# Fitting a minibinder to a YHS domain-containing protein

How can one small protein complement a surface that mixes oily side chains, positive charges and exposed backbone? It must cover the nonpolar patches while giving buried polar groups partners to replace the water they lose. That is the problem posed here by a YHS domain-containing protein from Planctomycetota.

Target sequence: MQDVPEYVRRKGLAFPCYMDARKPAQIDAAHCVRLNWEAFFFSDLYERERFLSDVFLYCGLLTDPISRKRFHPGPDSPRYDYEGVAYYFEDARNRAAFESDPKASRLPGLKMQ

Starting minibinder, 88 residues: MSEKLEKVKKIFVKAFKYFGFSEEEIEEDLKDLEALAKIMTEDLFDELLERFEKKRKEGKSDKEAAEDMGFAIIRALGRKKAYEEAKQ

Predicted starting complex, target first:
Amino acid sequence: MQDVPEYVRRKGLAFPCYMDARKPAQIDAAHCVRLNWEAFFFSDLYERERFLSDVFLYCGLLTDPISRKRFHPGPDSPRYDYEGVAYYFEDARNRAAFESDPKASRLPGLKMQ
Amino acid sequence: MSEKLEKVKKIFVKAFKYFGFSEEEIEEDLKDLEALAKIMTEDLFDELLERFEKKRKEGKSDKEAAEDMGFAIIRALGRKKAYEEAKQ
Repeated sequence: MQDVPEYVRRKGLAFPCYMDARKPAQIDAAHCVRLNWEAFFFSDLYERERFLSDVFLYCGLLTDPISRKRFHPGPDSPRYDYEGVAYYFEDARNRAAFESDPKASRLPGLKMQ
Repeated sequence: MSEKLEKVKKIFVKAFKYFGFSEEEIEEDLKDLEALAKIMTEDLFDELLERFEKKRKEGKSDKEAAEDMGFAIIRALGRKKAYEEAKQ
């Protein structure tokens, strides 16, 4: 699962729209939202905009990139934007750790084999 | 390896055998899942197992629930590097 678009196409999976599982998602940059390590794909720009209208309501759980724990972000969650991606954290300590070296934590370290 | 990871792996294998994936293809995916386990806490796997059980209680088949869990894994650990490279 190192390349989501390639993996989905190679396996022949009908990846569902995040906001409406009855519709297939389009697996490309225009129909994607990234938060933390998570990627959300949508059938159309309407569903993508609906998701963005209240991210905290719709996103479910995200991975804090420092603690690696699953948590539900809210308006009071610390935030740091890096390379066009919004990162939310469980607390300010984790945000500070991420800010000090975001390259170390911005993606899962799957290449450490 | 945690007991929870082994449960997730068994569910994953069952679903993909139905779809006709080869044992070799399934083994590759299992290696990726093991690599994910080295970087995630166990609460991801708690979440995935709870998601699977909820779908089963809602009347989804074992296959449908396993497929949904697989999509949740893909979403939770989207691969930024490969995604950014695909945009080039």

All structures and binding outcomes here are computational estimates, and none has been measured. Each variant is built on the best design so far, called the reference, and compared with it. The starting minibinder is the first reference, and substitutions are always in the binder.

## 1. T41E/I74V

Problem: Binder loop residue Thr41 hydrogen-bonds to the backbone of target Arg68, while Ile74 in helix 4 rests against target Val4, Tyr7 and Phe15. Is T41E/I74V predicted to bind more strongly?

Solution: No, it is predicted to bind more weakly. No reliable bound arrangement emerges. Valine may underfill the hydrophobic patch, or glutamate may suit the loop poorly.

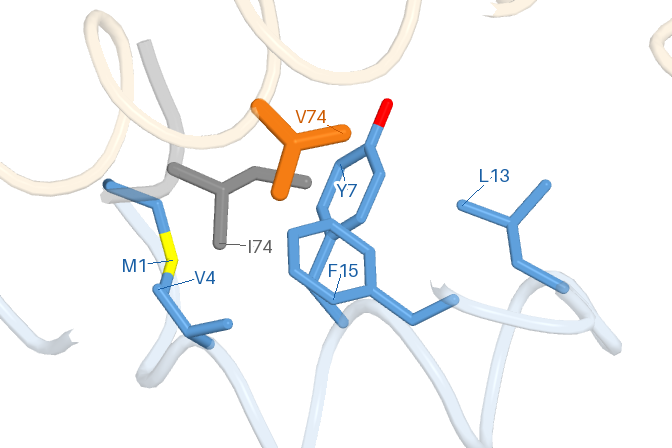
I74V near target Val4, Tyr7 and Phe15, with the old side chain gray, the new one orange and target residues blue. In every panel, a dashed line is a polar contact in that particular model; the description keeps to bonds found in a majority of the models.

## 2. D29S/L77F

Problem: Binder Asp29 in helix 2 hydrogen-bonds to target Tyr7 and forms a salt bridge with target Lys11. Binder Leu77 in helix 4 touches target Trp37. Could D29S/L77F boost affinity?

Solution: No, predicted binding stays about level, and the reference stands. Ser29 keeps the hydrogen bond without the salt bridge, Phe77 meets target Tyr7 instead of Trp37, and binder Phe19 reaches target Leu13. Gains and losses may cancel.

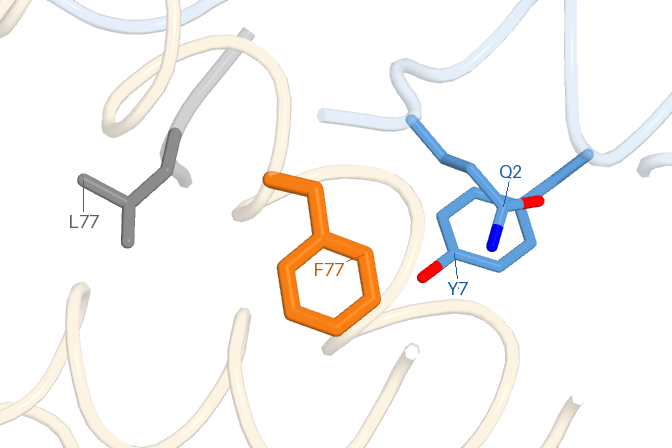
L77F near target Gln2 and Tyr7, with the old binder laid onto the new pose.

## 3. D29L/R79F

Problem: Binder Asp29 engages target Tyr7 and Lys11, while binder loop residue Arg79 lies against target Gln2 and Asp3. Is D29L/R79F an improvement over the reference?

Solution: No, it is predicted to be on par and is not kept. In a shifted pose, Leu29 touches target Tyr7 and Phe79 meets target Phe15, Ala39 and Phe41. This nonpolar packing may be offset by lost hydrogen bonds, including that between binder Arg75 and target Ala39.

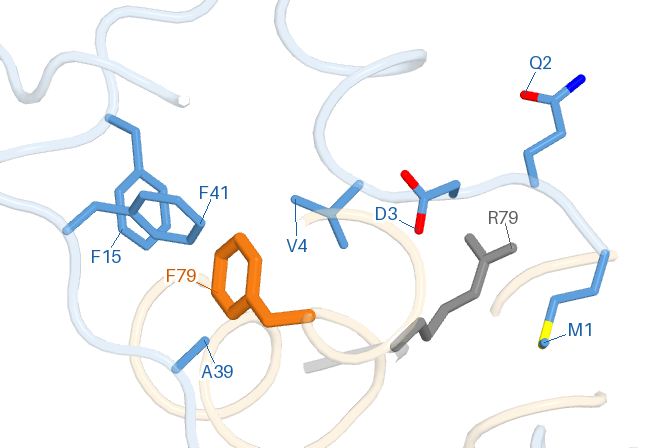
R79F among target Gln2, Asp3, Phe15, Ala39 and Phe41.

## 4. L36V/Y83A

Problem: Binder Leu36 in helix 2 grazes target Leu110, and Tyr83 in helix 5 leans on target Arg34. Should L36V/Y83A bind worse than the reference?

Solution: Yes, it is expected to bind far worse, and its placement is uncertain. Losing tyrosine's broad ring beside the arginine is a plausible cause, although neither substitution is tested alone.

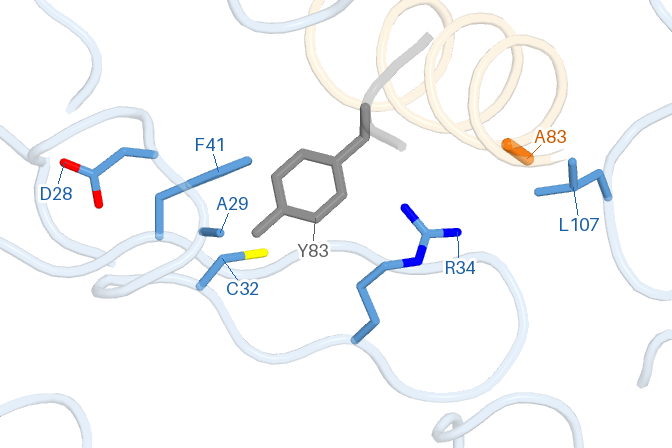
Y83A near target Ala29, Cys32, Arg34 and Phe41, with the variant laid onto the earlier pose.

## 5. R75F/R79F

Problem: Binder Arg75 in helix 4 lies against target Phe15 and Tyr18 and shares a backbone hydrogen bond with target Ala39. Binder Arg79 contacts target Gln2 and Asp3. What verdict describes the predicted effect of R75F/R79F?

Solution: Decline. The drop is large, with no dependable complex to inspect. Rigid rings may fit poorly where flexible, charged chains sit, and the level result of D29L/R79F casts more suspicion on position 75.

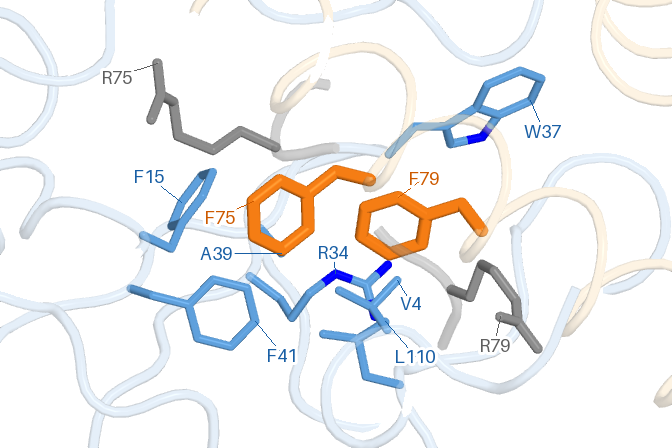
R75F/R79F near target Val4, Phe15, Ala39 and Phe41.

## 6. L36V/K80P

Problem: Binder Leu36 only brushes target Leu110, and binder loop residue Lys80 sits near the similarly charged target Arg106. Is L36V/K80P predicted to bind more strongly?

Solution: Yes, modelled binding is stronger, and this variant becomes the reference. The pose shifts: Pro80 settles against target Leu110, Val36 skims target Leu107 and Pro108, and binder Glu25 pairs with target Lys11. Proline may help by removing repulsion and stiffening the loop, though valine could contribute.

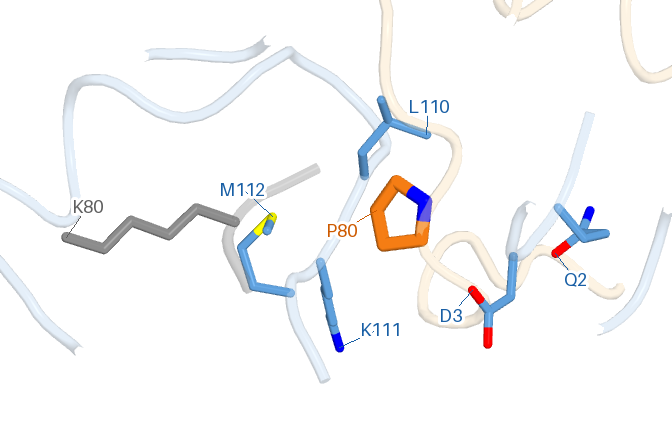
K80P near target Leu110, Lys111 and Met112, with the old binder laid onto the new pose.

## 7. R75Y/A82E

Problem: Binder Arg75 still engages target Phe15, Tyr18 and Ala39, while binder Ala82 in helix 5 has no steady partner. Could R75Y/A82E boost affinity?

Solution: No, predicted binding falls sharply. Tyr75 keeps those contacts, adds target Phe40 and Phe41, and hydrogen-bonds to the backbone of target Pro16. Binder Glu82 remains unengaged. The contacts do not explain the loss.

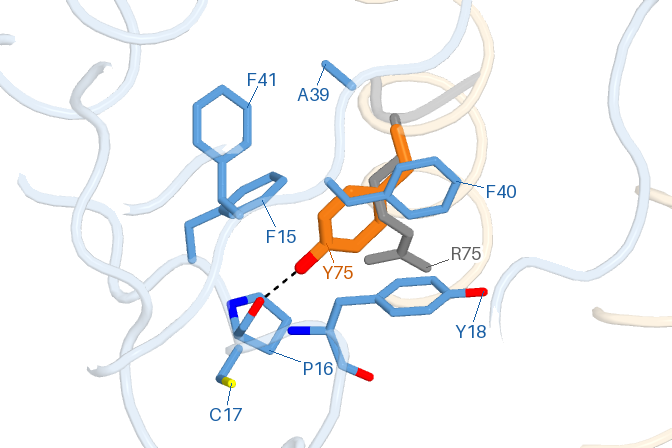
R75Y among target Phe15, Pro16, Tyr18, Phe40 and Phe41.

## 8. R75V/R79F

Problem: Binder Arg75 lies along target Phe15 and Tyr18, and Arg79 now touches target Met1, Gln2 and Leu110. Is R75V/R79F an improvement over the reference?

Solution: No, it is a predicted step backward. In an altered pose, Val75 touches target Phe15 and Ala39 but loses Tyr18 and the backbone hydrogen bond, while Phe79 meets target Val4. Valine is probably too short to stand in for arginine.

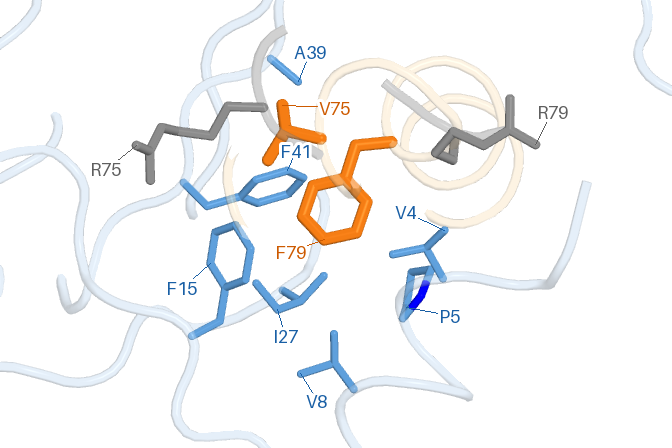
R75V/R79F beside target Val4, Phe15 and Ala39.

## 9. I39N/R75F

Problem: Binder Ile39 in helix 2 nestles against target Arg68 and Pro108, and Arg75 against target Phe15 and Tyr18. Should I39N/R75F bind worse than the reference?

Solution: Yes, far worse by prediction, with no trustworthy pose. Asparagine may be too polar for isoleucine's niche, but replacing Arg75 could also account for the loss.

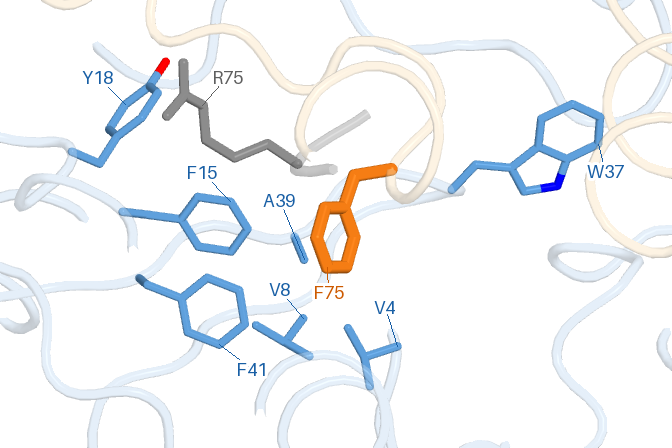
R75F near target Phe15, Tyr18 and Ala39.

## 10. F19M/D43Y

Problem: Binder Phe19 in helix 1 covers target Leu13, and Asp43 in helix 3 hydrogen-bonds to the backbone of target Arg70. What is the computed consequence of F19M/D43Y?

Solution: Decline. It is steep, and the binder cannot be placed reliably. Bulky tyrosine probably cannot copy aspartate's close approach to the backbone, and methionine may cover the leucine less well.

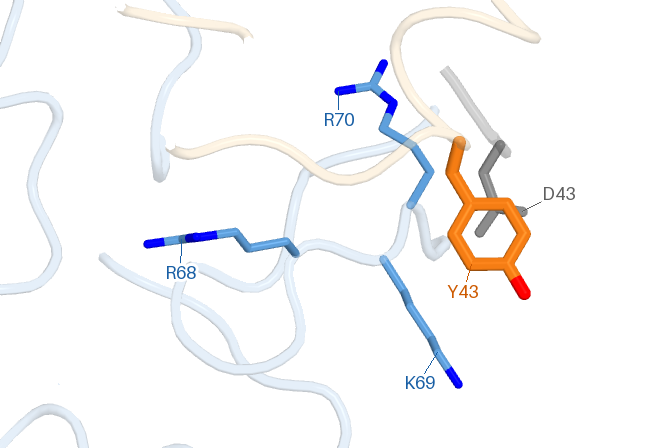
D43Y beside target Arg68, Lys69 and Arg70.

## 11. M40P/L44V

Problem: Binder loop residue Met40 touches target Trp37 and Thr63, while Leu44 in helix 3 rests on target Arg70. Is M40P/L44V predicted to bind more strongly?

Solution: No, computed binding is weaker. The binder shifts, and Val44 still reaches target Arg70, but Pro40 merely grazes target Arg68. Losing methionine's long nonpolar reach is a likely cost.

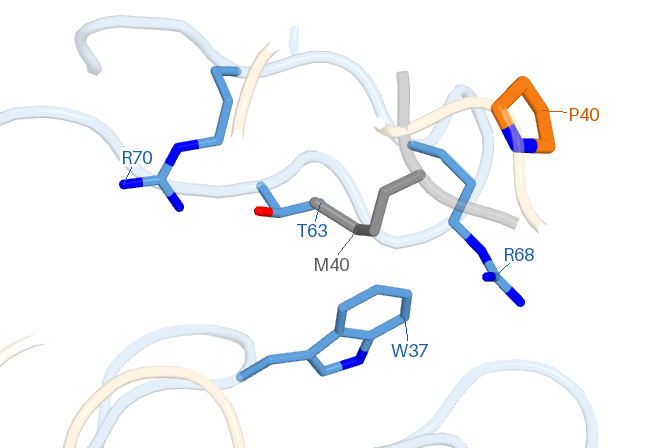
M40P near target Trp37, Thr63 and Arg68.

## 12. F16M/D29I

Problem: Binder Phe16 in helix 1 contacts target Met1 and Tyr7, as does binder Asp29, which hydrogen-bonds to the tyrosine. Could F16M/D29I boost affinity?

Solution: No, binding is expected to stay roughly level, so the reference remains. The pose moves, Met16 finds no lasting partner, and Ile29 lies against target Tyr7. The lost contacts may be dispensable, or isoleucine's packing may compensate.

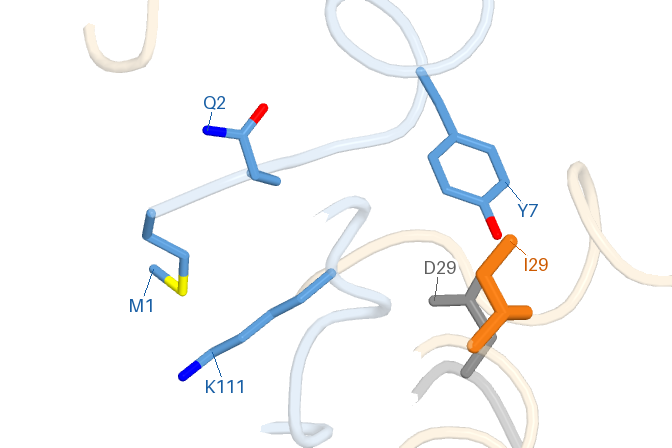
D29I near target Met1 and Tyr7.

## 13. E47T/P80V

Problem: Binder Glu47 in helix 3 touches target Leu61 and forms a salt bridge with target Arg70. Binder Pro80 sits against target Leu110. Is E47T/P80V an improvement over the reference?

Solution: No, it is predicted to be a large step backward, without a convincing bound structure. Short, neutral threonine cannot supply the salt bridge, which probably hurts, and valine may loosen the loop.

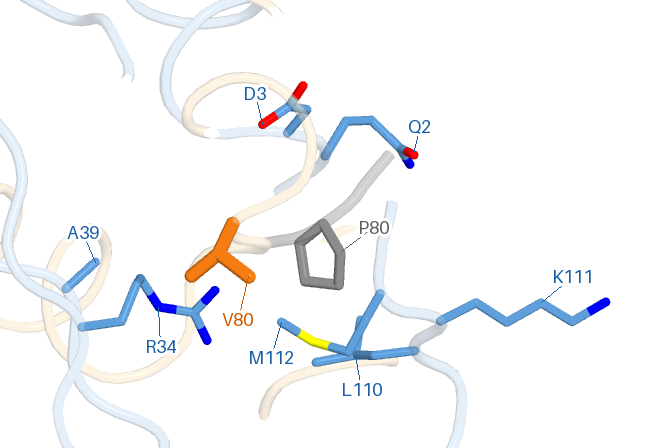
P80V near target Leu110, Lys111 and Met112, with the variant laid onto the earlier pose.

## 14. F21E/K81G

Problem: In the binder's loops, Phe21 rests on target Tyr7 and Lys11, and Lys81 on target Asp3. Should F21E/K81G bind worse than the reference?

Solution: No, it is predicted to bind better and becomes the reference. Glu21 hydrogen-bonds to target Tyr7, while Gly81 hardly reaches target Asp3. The pose shifts, bringing binder Phe12 onto target Leu110 and binder Glu25 and Glu28 onto target Gln113. The new hydrogen bond, glycine's flexibility or both may favor this seating.

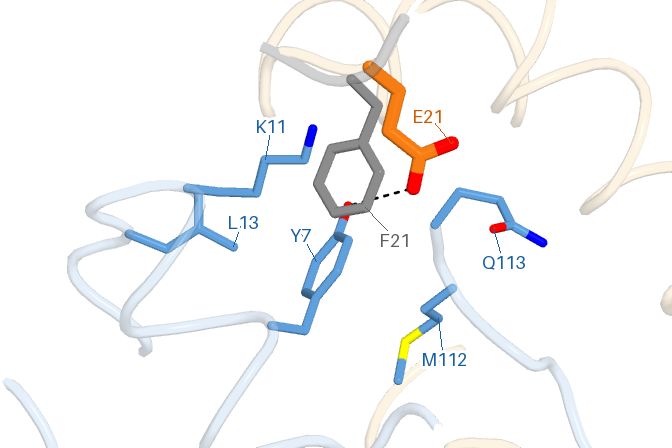
F21E near target Tyr7, Lys11 and Gln113.

## 15. T41Q/R79F

Problem: Binder Thr41 bonds to the backbone of target Arg68 and touches target Lys69. Binder Arg79 now shares a backbone hydrogen bond with target Val4 and lies near the positive target Arg106. Which word sums up the predicted effect of T41Q/R79F?

Solution: Improvement. This variant becomes the reference. Gln41 hydrogen-bonds to the backbone of target Ser67 and Arg68, and Phe79 nestles among target Val4, Ala39 and Phe41. Trading repulsion for hydrophobic packing plausibly helps, but earlier R79F variants bring no gain, so any benefit seems to depend on the accompanying residues.

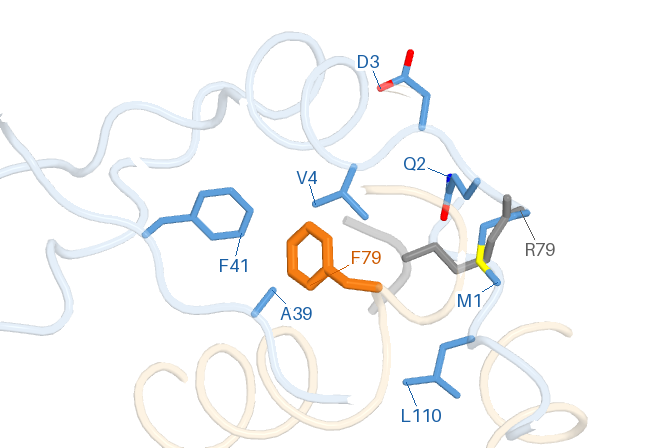
R79F among target Val4, Ala39 and Phe41.

## 16. F19L/F79N

Problem: Binder Phe19 covers target Leu13, and Phe79 occupies the patch at target Val4, Ala39 and Phe41. Is F19L/F79N predicted to bind more strongly?

Solution: No, it is modelled as binding much more weakly. Leu19 scarcely reaches target Leu13, Asn79 makes no steady contact, and the shifted pose separates binder Asp32 from target Lys111. Lost hydrophobic coverage at either position or both is the likely cause.

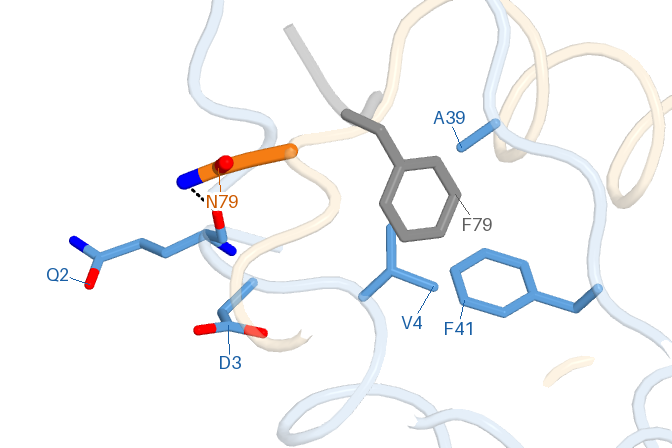
F79N near target Val4, Ala39 and Phe41.

## 17. G20D/E47G

Problem: The backbone of binder loop residue Gly20 hydrogen-bonds to target Lys11, while binder Glu47 engages target Leu61 and Arg70. Could G20D/E47G boost affinity?

Solution: No, predicted binding is greatly reduced, and no pose is credible. As with E47T, the acid that pairs with target Arg70 is gone, suggesting that this salt bridge matters. Aspartate may also strain the glycine loop.

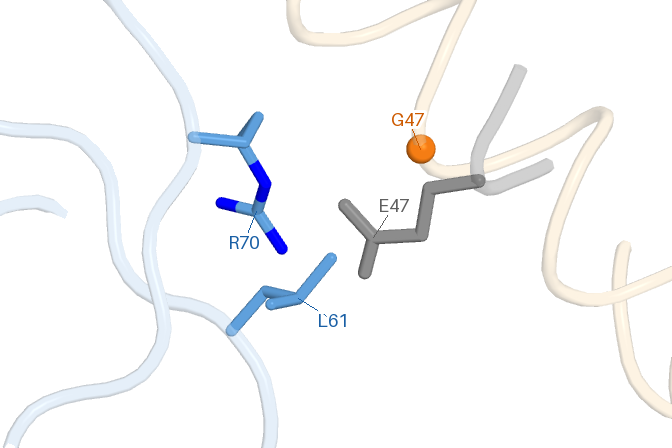
E47G beside target Leu61 and Arg70.

## 18. D43E/R75M

Problem: Binder Asp43 bonds to the backbone of target Arg70, and binder Arg75 engages target Phe15, Tyr18 and Ala39. Is D43E/R75M an improvement over the reference?

Solution: No, the prediction is a major step backward. The binder shifts, Glu43 has no steady partner, and Met75 keeps target Phe15 and Ala39 but loses Tyr18. Glutamate may be too long despite its matching charge, and methionine may be a poor substitute for a cation beside aromatic rings.

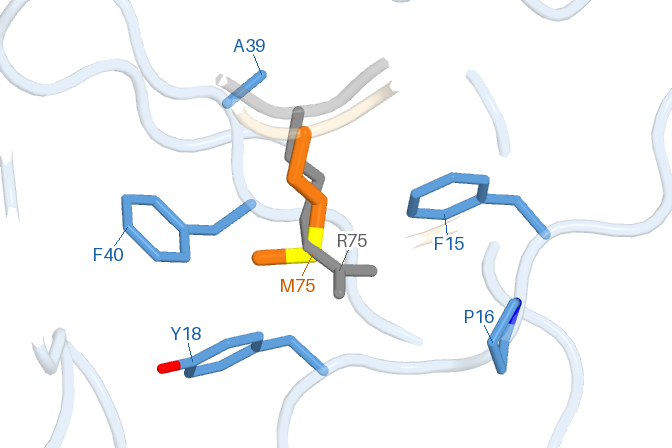
R75M near target Phe15, Tyr18 and Ala39.

## What does this target want from a binder?

The best design overall is variant 15, which carries F21E/L36V/T41Q/R79F/K80P/K81G. It is predicted to bind far better than the start, and its interface is modelled with confidence.

Final sequence: MSEKLEKVKKIFVKAFKYFGESEEEIEEDLKDLEAVAKIMQEDLFDELLERFEKKRKEGKSDKEAAEDMGFAIIRALGFPGAYEEAKQ

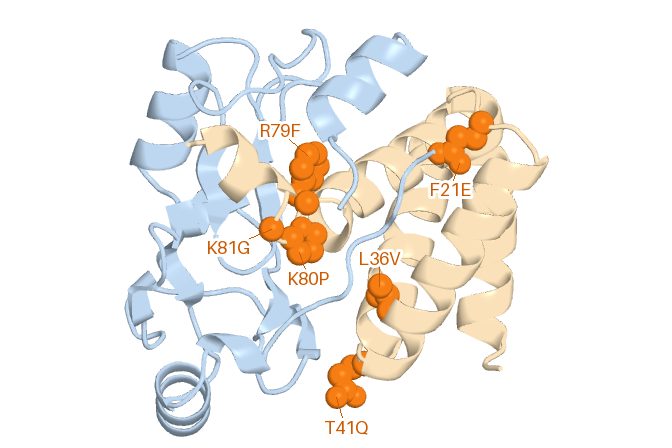
The whole final complex, with the target pale blue, the binder pale orange and side chains that differ from the start as orange spheres.

Because substitutions come in pairs, preferences at single positions are inferences. The predictions most consistently favor keeping binder Arg75 against target Phe15 and Tyr18, where length and positive charge may both count. They also favor broad rings on the binder: Phe19 on target Leu13, Tyr83 by target Arg34 and, in the final setting, Phe79 among target Val4, Ala39 and Phe41.

Around target Ser67 to Arg70, the predictions favor well-placed polar groups: a hydrogen-bonding glutamine at binder position 41, a short aspartate at 43 and a salt-bridging glutamate at 47, with nonpolar binder Ile39 and Met40 alongside. Elsewhere they favor a hydrogen-bond acceptor at binder position 21 facing target Tyr7, and an uncharged binder loop of Phe79, Pro80 and Gly81. Binder position 29 appears tolerant.

The changes to avoid, by these predictions, are replacing binder Arg75, disturbing the acids that face target Arg70, trimming well-packed hydrophobic side chains and placing positive charge near target Arg106.